# An antibody Fv against a ribonuclease P protein

Our starting design was an antibody Fv set against the ribonuclease P protein component from Fastidiosibacteraceae.

The target: MLRNTLAKENILRGNEISAAFDHIFHKIYTPHFSFLIAEKSDEIPAVGVIIAKKKVKSAVKRNLCRRLIKESFRRHKHLFVGKAVVAIATKSAKSAQKGELWQSLEQFISASEVL

The starting design: VH: QVQLQESGPGLVKPSETLSLTCTVSGGSISSSGYYSGWIRQPPGKGLEWIGSINYNGDTDYNPSLKSRVTISVDTSKNQFSLKMNSMTAADTAVYYCARIAKTRYRGGVVGNGYAVDYWGQGTLVTVSS VL: QSALTQPPSVSGAPGQRVAISCTGSSAKPRIVSDVHWYQQLPRTAPKLLIYGNNQRPSGVPDRFSGSQSGTSASLVITGLQPEDEADYFCQSDDLIDDITVFGTGTKVTVL

Numbering runs sequentially along each chain; binder residues carry VH or VL, and all others are the target's. Every structure and every effect on binding here was computed, not measured.

VL made most of the initial contacts. In CDR-L3, VL Ile96 rested against Phe21 and Ile50, while the loop's backbone hydrogen-bonded to Lys54 and Lys55. Salt bridges joined VL Asp98 to Lys55 and Lys91, VH Asp60 to Lys54 and Lys91, and VL Arg30 to Asp22. This design was our first lead.

## Trial 1

With serine in place of VH Gly111, tyrosine in place of VL Arg30, threonine in place of VL Asp97 and glutamate in place of VL Asp98, predicted affinity roughly held, and the lead stayed. VL Tyr30 let go of Phe21 and Asp22, but VL Ile31 picked up Phe21 and VL Glu98 still paired with Lys55. Gains may have offset losses.

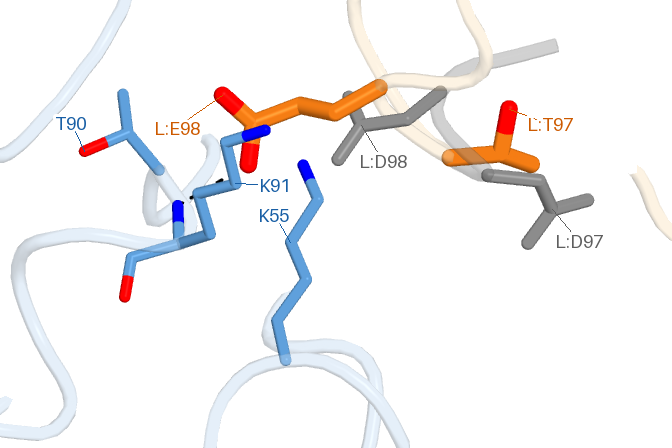
VL Glu98 and VL Thr97 near Lys55, Thr90 and Lys91, with old side chains gray, new ones orange and the target blue. Dashes in these pictures mark polar contacts in a single prediction; a bond that most other predictions lack is treated as absent in the text.

## Trial 2

Given tyrosine in place of VH Asp58 and arginine in place of VH Gly111, the binder was predicted to associate far less readily than the current lead. No reliable pose emerged. The original residues only grazed Lys94 and Tyr29, so contacts explain little, though added positive charge may suit this lysine-rich surface poorly.

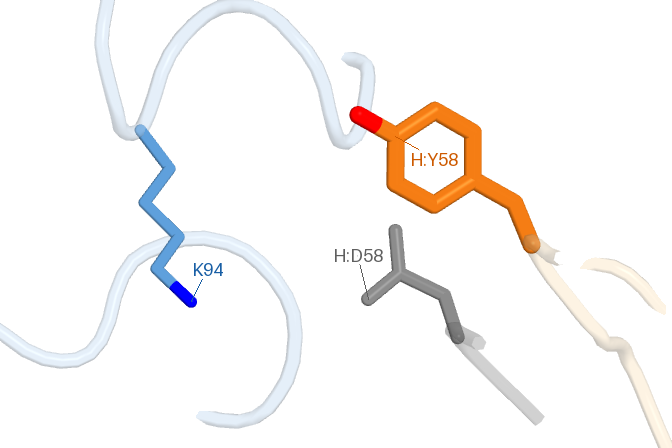
Tyrosine in place of VH Asp58, with Lys94.

## Trial 3

Tryptophan in place of VL Val32 and lysine in place of VL Ile96 brought a steep predicted decline and no trustworthy pose. Tryptophan may have crowded Leu36, while lysine would have carried a charge into the hydrophobic patch at Phe21 and Ile50.

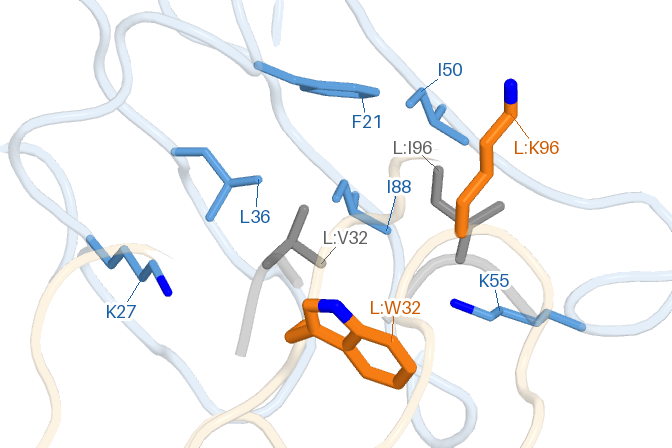
VL Lys96 and VL Trp32, with Phe21, Lys27, Leu36 and Ile50.

## Trial 4

For tyrosine in place of VH Asp60, glycine in place of VL Ser33 and phenylalanine in place of VL Asp97, we expected much weaker binding than the current lead's. The model could not place this variant confidently. Removing the carboxylate that bridged Lys54 and Lys91 was one plausible cause.

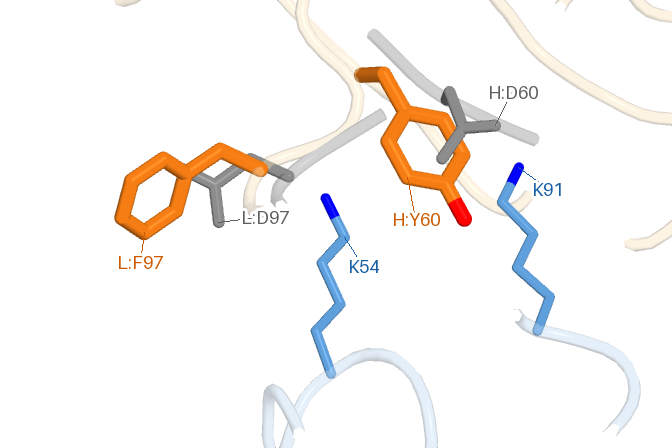
VH Tyr60 and VL Phe97, with Lys54 and Lys91.

## Trial 5

When we put in glutamate in place of VH Gly111, aspartate in place of VL Arg30, alanine in place of VL Ile96 and leucine in place of VL Asp98, predicted affinity fell sharply. The pose was uncertain, but the mutations stripped away a hydrophobic side chain and the partner of Lys55 and Lys91, and may have set like charges together at Asp22.

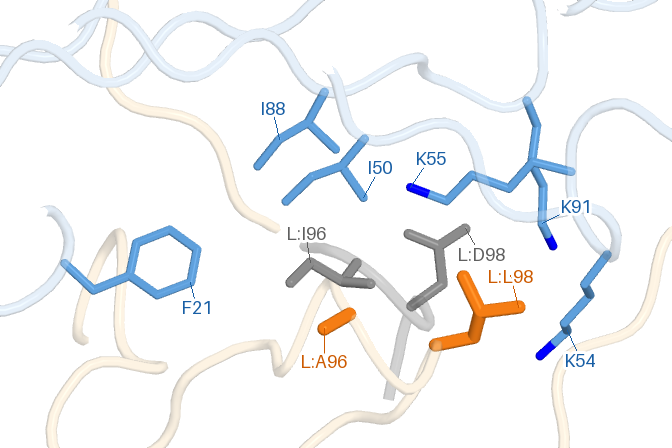
VL Ala96 and VL Leu98, overlaid on the earlier pose, with Phe21, Ile50, Lys55 and Lys91.

## Trial 6

With glutamate in place of VH Asn112 and isoleucine in place of VL Leu95, the variant was predicted to associate more readily, and it became the current lead. VH Glu112 still leaned on Tyr29. VL Ile95 kept the backbone bond to Lys55 and added packing against Ile88, perhaps because its earlier branch point suited that strand.

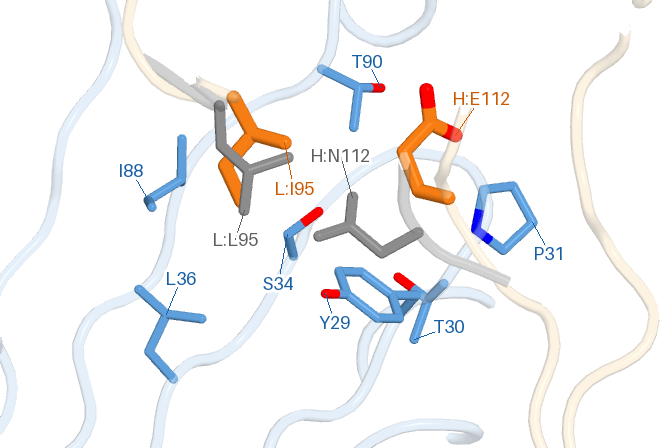
VL Ile95 and VH Glu112, with Tyr29, Leu36, Ile88 and Thr90.

## Trial 7

Isoleucine in place of VH Tyr35, lysine in place of VH Asp58 and valine in place of VL Ile96 gave a large predicted decline. In the current lead, VH Asp58 had paired with Lys94, and reversing its charge ended that. The shorter VL Val96 held Ile50 and Ile88 but no longer reached Phe21.

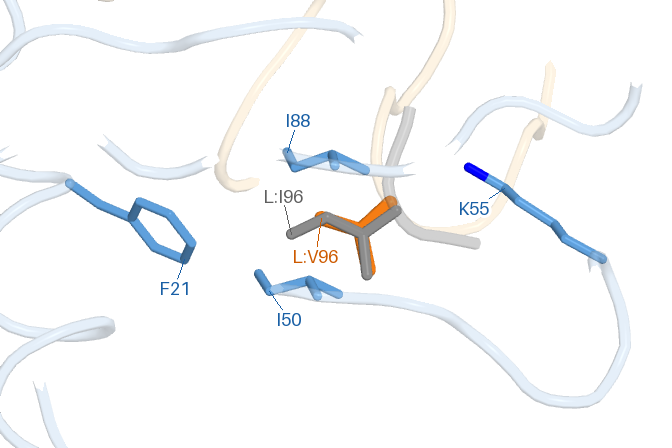
Valine in place of VL Ile96, with Phe21, Ile50 and Ile88.

## Trial 8

For threonine in place of VH Val110 and threonine in place of VL Ile95, we expected far weaker binding. No dependable pose was found. VH Val110 had merely brushed Tyr29, so suspicion fell on the polar hydroxyl introduced where VL Ile95 had met Ile88.

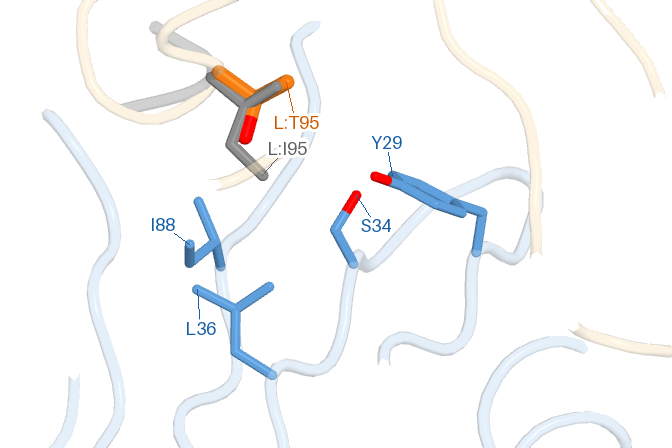
Threonine in place of VL Ile95, with Tyr29, Leu36 and Ile88.

## Trial 9

Once we had isoleucine in place of VH Gly113 and lysine in place of VL Arg30, predicted affinity rose, and both were carried forward. VH Ile113 laid a side chain against Tyr29 where glycine had offered none. VL Lys30 traded the lead's Phe21 contact for a salt bridge to Asp22, and VL Asp34 gained one to Lys27.

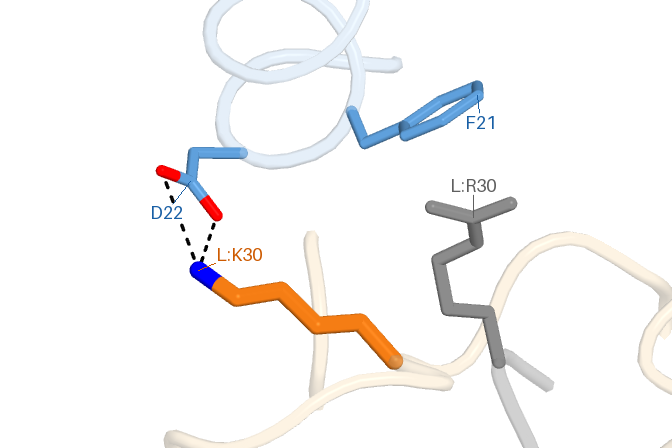
Lysine in place of VL Arg30, with Phe21 and Asp22.

## Trial 10

With asparagine in place of VH Tyr105, tyrosine in place of VH Gly107 and isoleucine in place of VH Val109, association was predicted to improve, giving a new lead. VH Asn105 hydrogen-bonded to the backbone of Tyr29. VH Tyr107 bonded to His26 and covered Ile28, Ala111 and Val114, while VH Ile109 settled against Thr30 and Gln107. This broader CDR-H3 footprint apparently outweighed losing the Lys27 salt bridge.

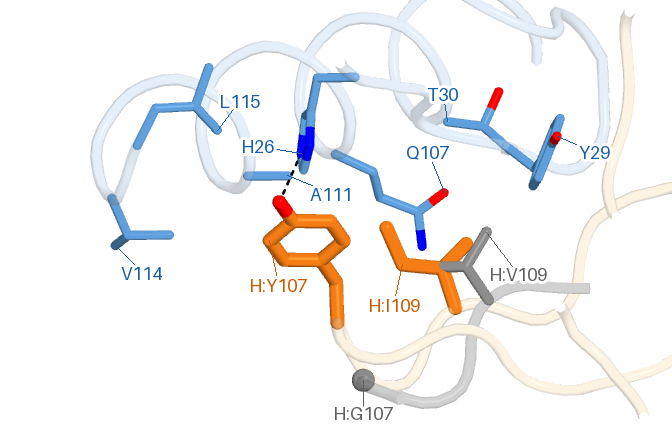
VH Tyr107 and VH Ile109, with His26, Thr30, Gln107, Ala111 and Val114.

## Trial 11

Isoleucine in place of VL Ser33 and leucine in place of VL Ile96 marked a large predicted drop from the current lead. VL Ile33 packed against Lys27 without the former backbone bond, and VL Asp34 lost its backbone bond to Tyr29. Leucine, like valine, missed Phe21, suggesting that shape mattered as well as hydrophobicity.

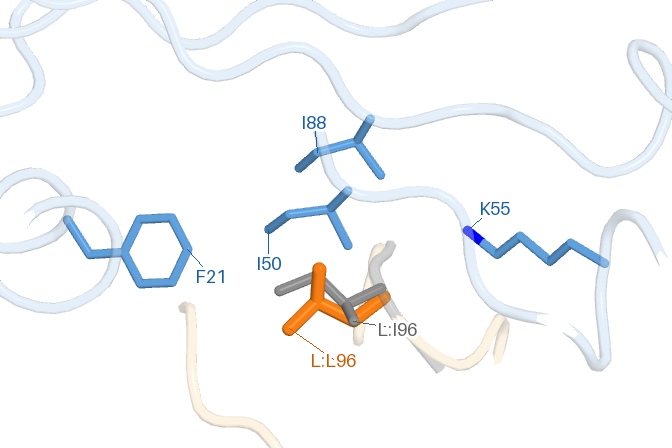
Leucine in place of VL Ile96, with Phe21, Ile50 and Ile88.

## Trial 12

For tryptophan in place of VH Tyr35, leucine in place of VH Val110, alanine in place of VL Pro57 and tyrosine in place of VL Asp97, we expected stronger binding, and all four entered the lead. VH Trp35 lay against Lys91, whose long aliphatic stem can suit a broad ring. VL Tyr97 packed on Ala52 and made a backbone bond to Lys54. The other two had little or no target contact.

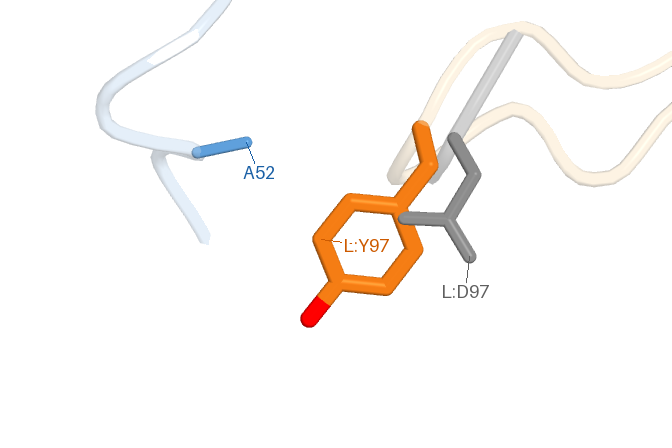
Tyrosine in place of VL Asp97, with Ala52.

## Trial 13

When we introduced tryptophan in place of VH Asp58, lysine in place of VL Val32 and arginine in place of VL Asp98, predicted affinity plunged, leaving no credible pose. The acidic partners of Lys94, Lys55 and Lys91 were removed, and the new positive charges probably fitted poorly among lysines and beside Phe21.

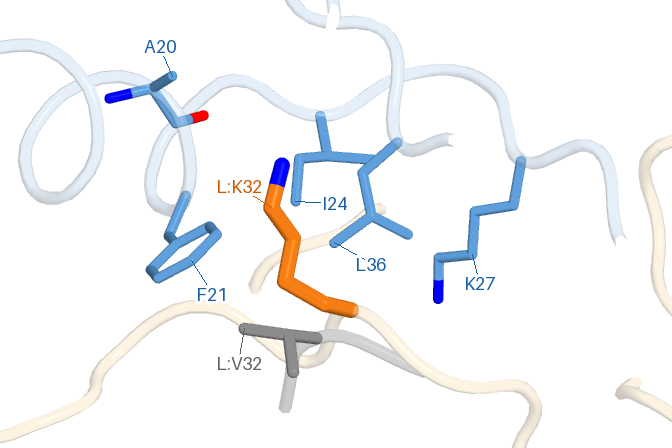
Lysine in place of VL Val32, overlaid on the earlier pose, with Phe21, Ile24, Lys27 and Leu36.

## Trial 14

With asparagine in place of VH Asp60, leucine in place of VL Ile95 and valine in place of VL Thr100, the variant was predicted to associate far less readily. Neutral VH Asn60 lost both Lys54 and Lys91. VL Leu95 met Tyr29 instead of Ile88, and neighboring VL Ile96 came away from Phe21 and Ile88.

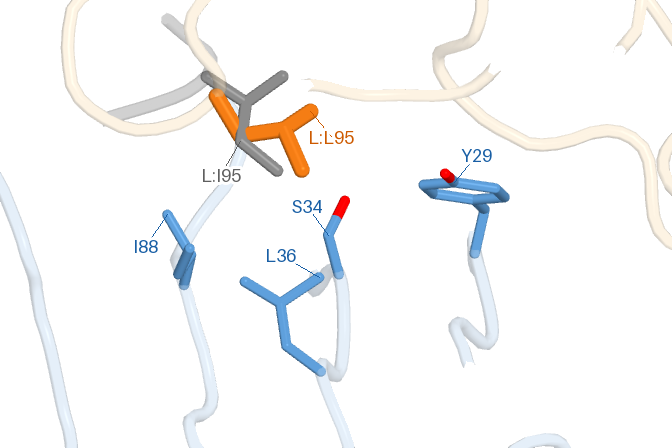
Leucine in place of VL Ile95, with Tyr29, Leu36 and Ile88.

## Trial 15

Serine in place of VL Pro29 and leucine in place of VL Ile95 produced a large predicted decline. Direct contacts did not explain it: VL Ser29 made no steady ones, and leucine kept those of isoleucine. The effect may have been indirect, since VL Ile96 lost Phe21 and VH Tyr107 lost Ile28.

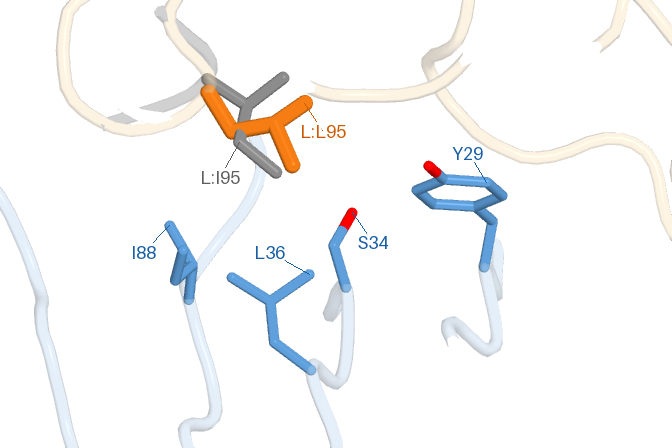
Leucine in place of VL Ile95, alongside Ser34, Leu36 and Ile88.

## Trial 16

For asparagine in place of VH Asp60 and valine in place of VL Ile99, we expected weaker binding than the current lead's. VH Asn60 managed only a hydrogen bond to Lys91, and VL Asp98 lost its salt bridge there too. With VL Val99 making no steady contact, the missing charge was the likelier cause.

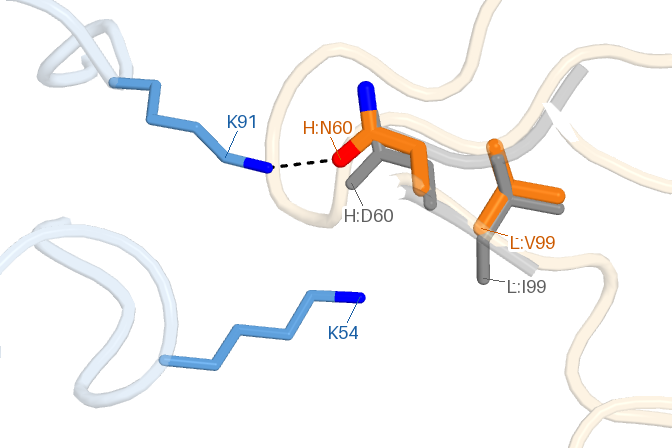
VH Asn60 and VL Val99, with Lys54 and Lys91.

## Trial 17

With phenylalanine in place of VL Val32 and alanine in place of VL Ser33, predicted affinity fell. VL Phe32 took over the backbone bond to Lys27 but gave up packing on Phe21. VL Gln68 also lost Lys27 and VL Tyr97 lost Ala52, hinting that the light chain had shifted.

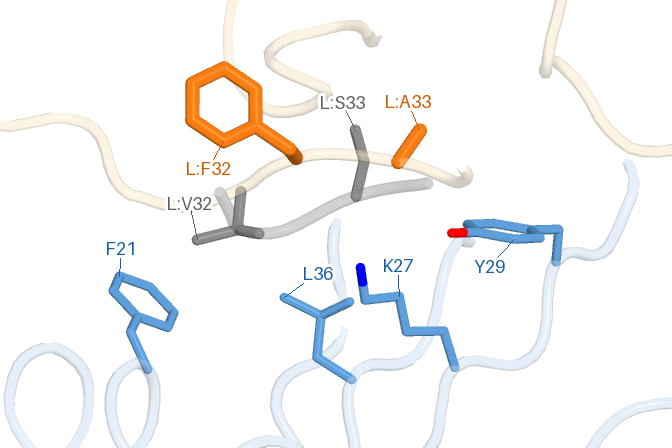
VL Phe32 and VL Ala33, with Phe21, Lys27, Tyr29 and Leu36.

## What this target wants

The best design came from trial 12 and retained the mutations of trials 6, 9 and 10. Its modelled interface was confident, and it was predicted to bind far better than the start.

The final design: VH: QVQLQESGPGLVKPSETLSLTCTVSGGSISSSGYWSGWIRQPPGKGLEWIGSINYNGDTDYNPSLKSRVTISVDTSKNQFSLKMNSMTAADTAVYYCARIAKTRNRYGILGEIYAVDYWGQGTLVTVSS VL: QSALTQPPSVSGAPGQRVAISCTGSSAKPKIVSDVHWYQQLPRTAPKLLIYGNNQRASGVPDRFSGSQSGTSASLVITGLQPEDEADYFCQSDDIIYDITVFGTGTKVTVL

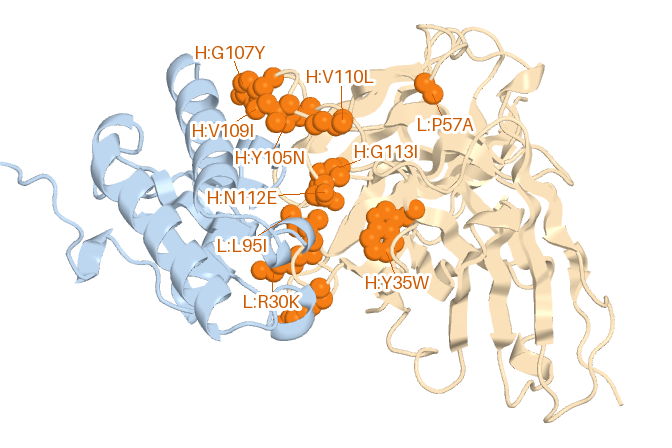
The final complex, with the target pale blue, the binder pale orange and side chains that differ from the start as orange spheres.

Mutations always came in groups, so individual credit remains an inference. The predictions favored isoleucine at VL 95 and VL 96 against Ile88, Ile50 and Phe21, with compact VL Val32 and VL Ser33 beside Phe21 and Lys27. They favored acids at VH 58, VH 60 and VL 98 facing the lysines, and VL Lys30 opposite Asp22.

They also favored a wider footprint: aromatic rings at VH 35, VH 107 and VL 97, isoleucines at VH 109 and VH 113, hydrogen bonding from VH Asn105, and VH Glu112 by Thr90 and Ser92. They argued against neutralizing or reversing the three lysine-facing acids, enlarging VL Val32, or exchanging either of VL Ile95 and VL Ile96, even for leucine.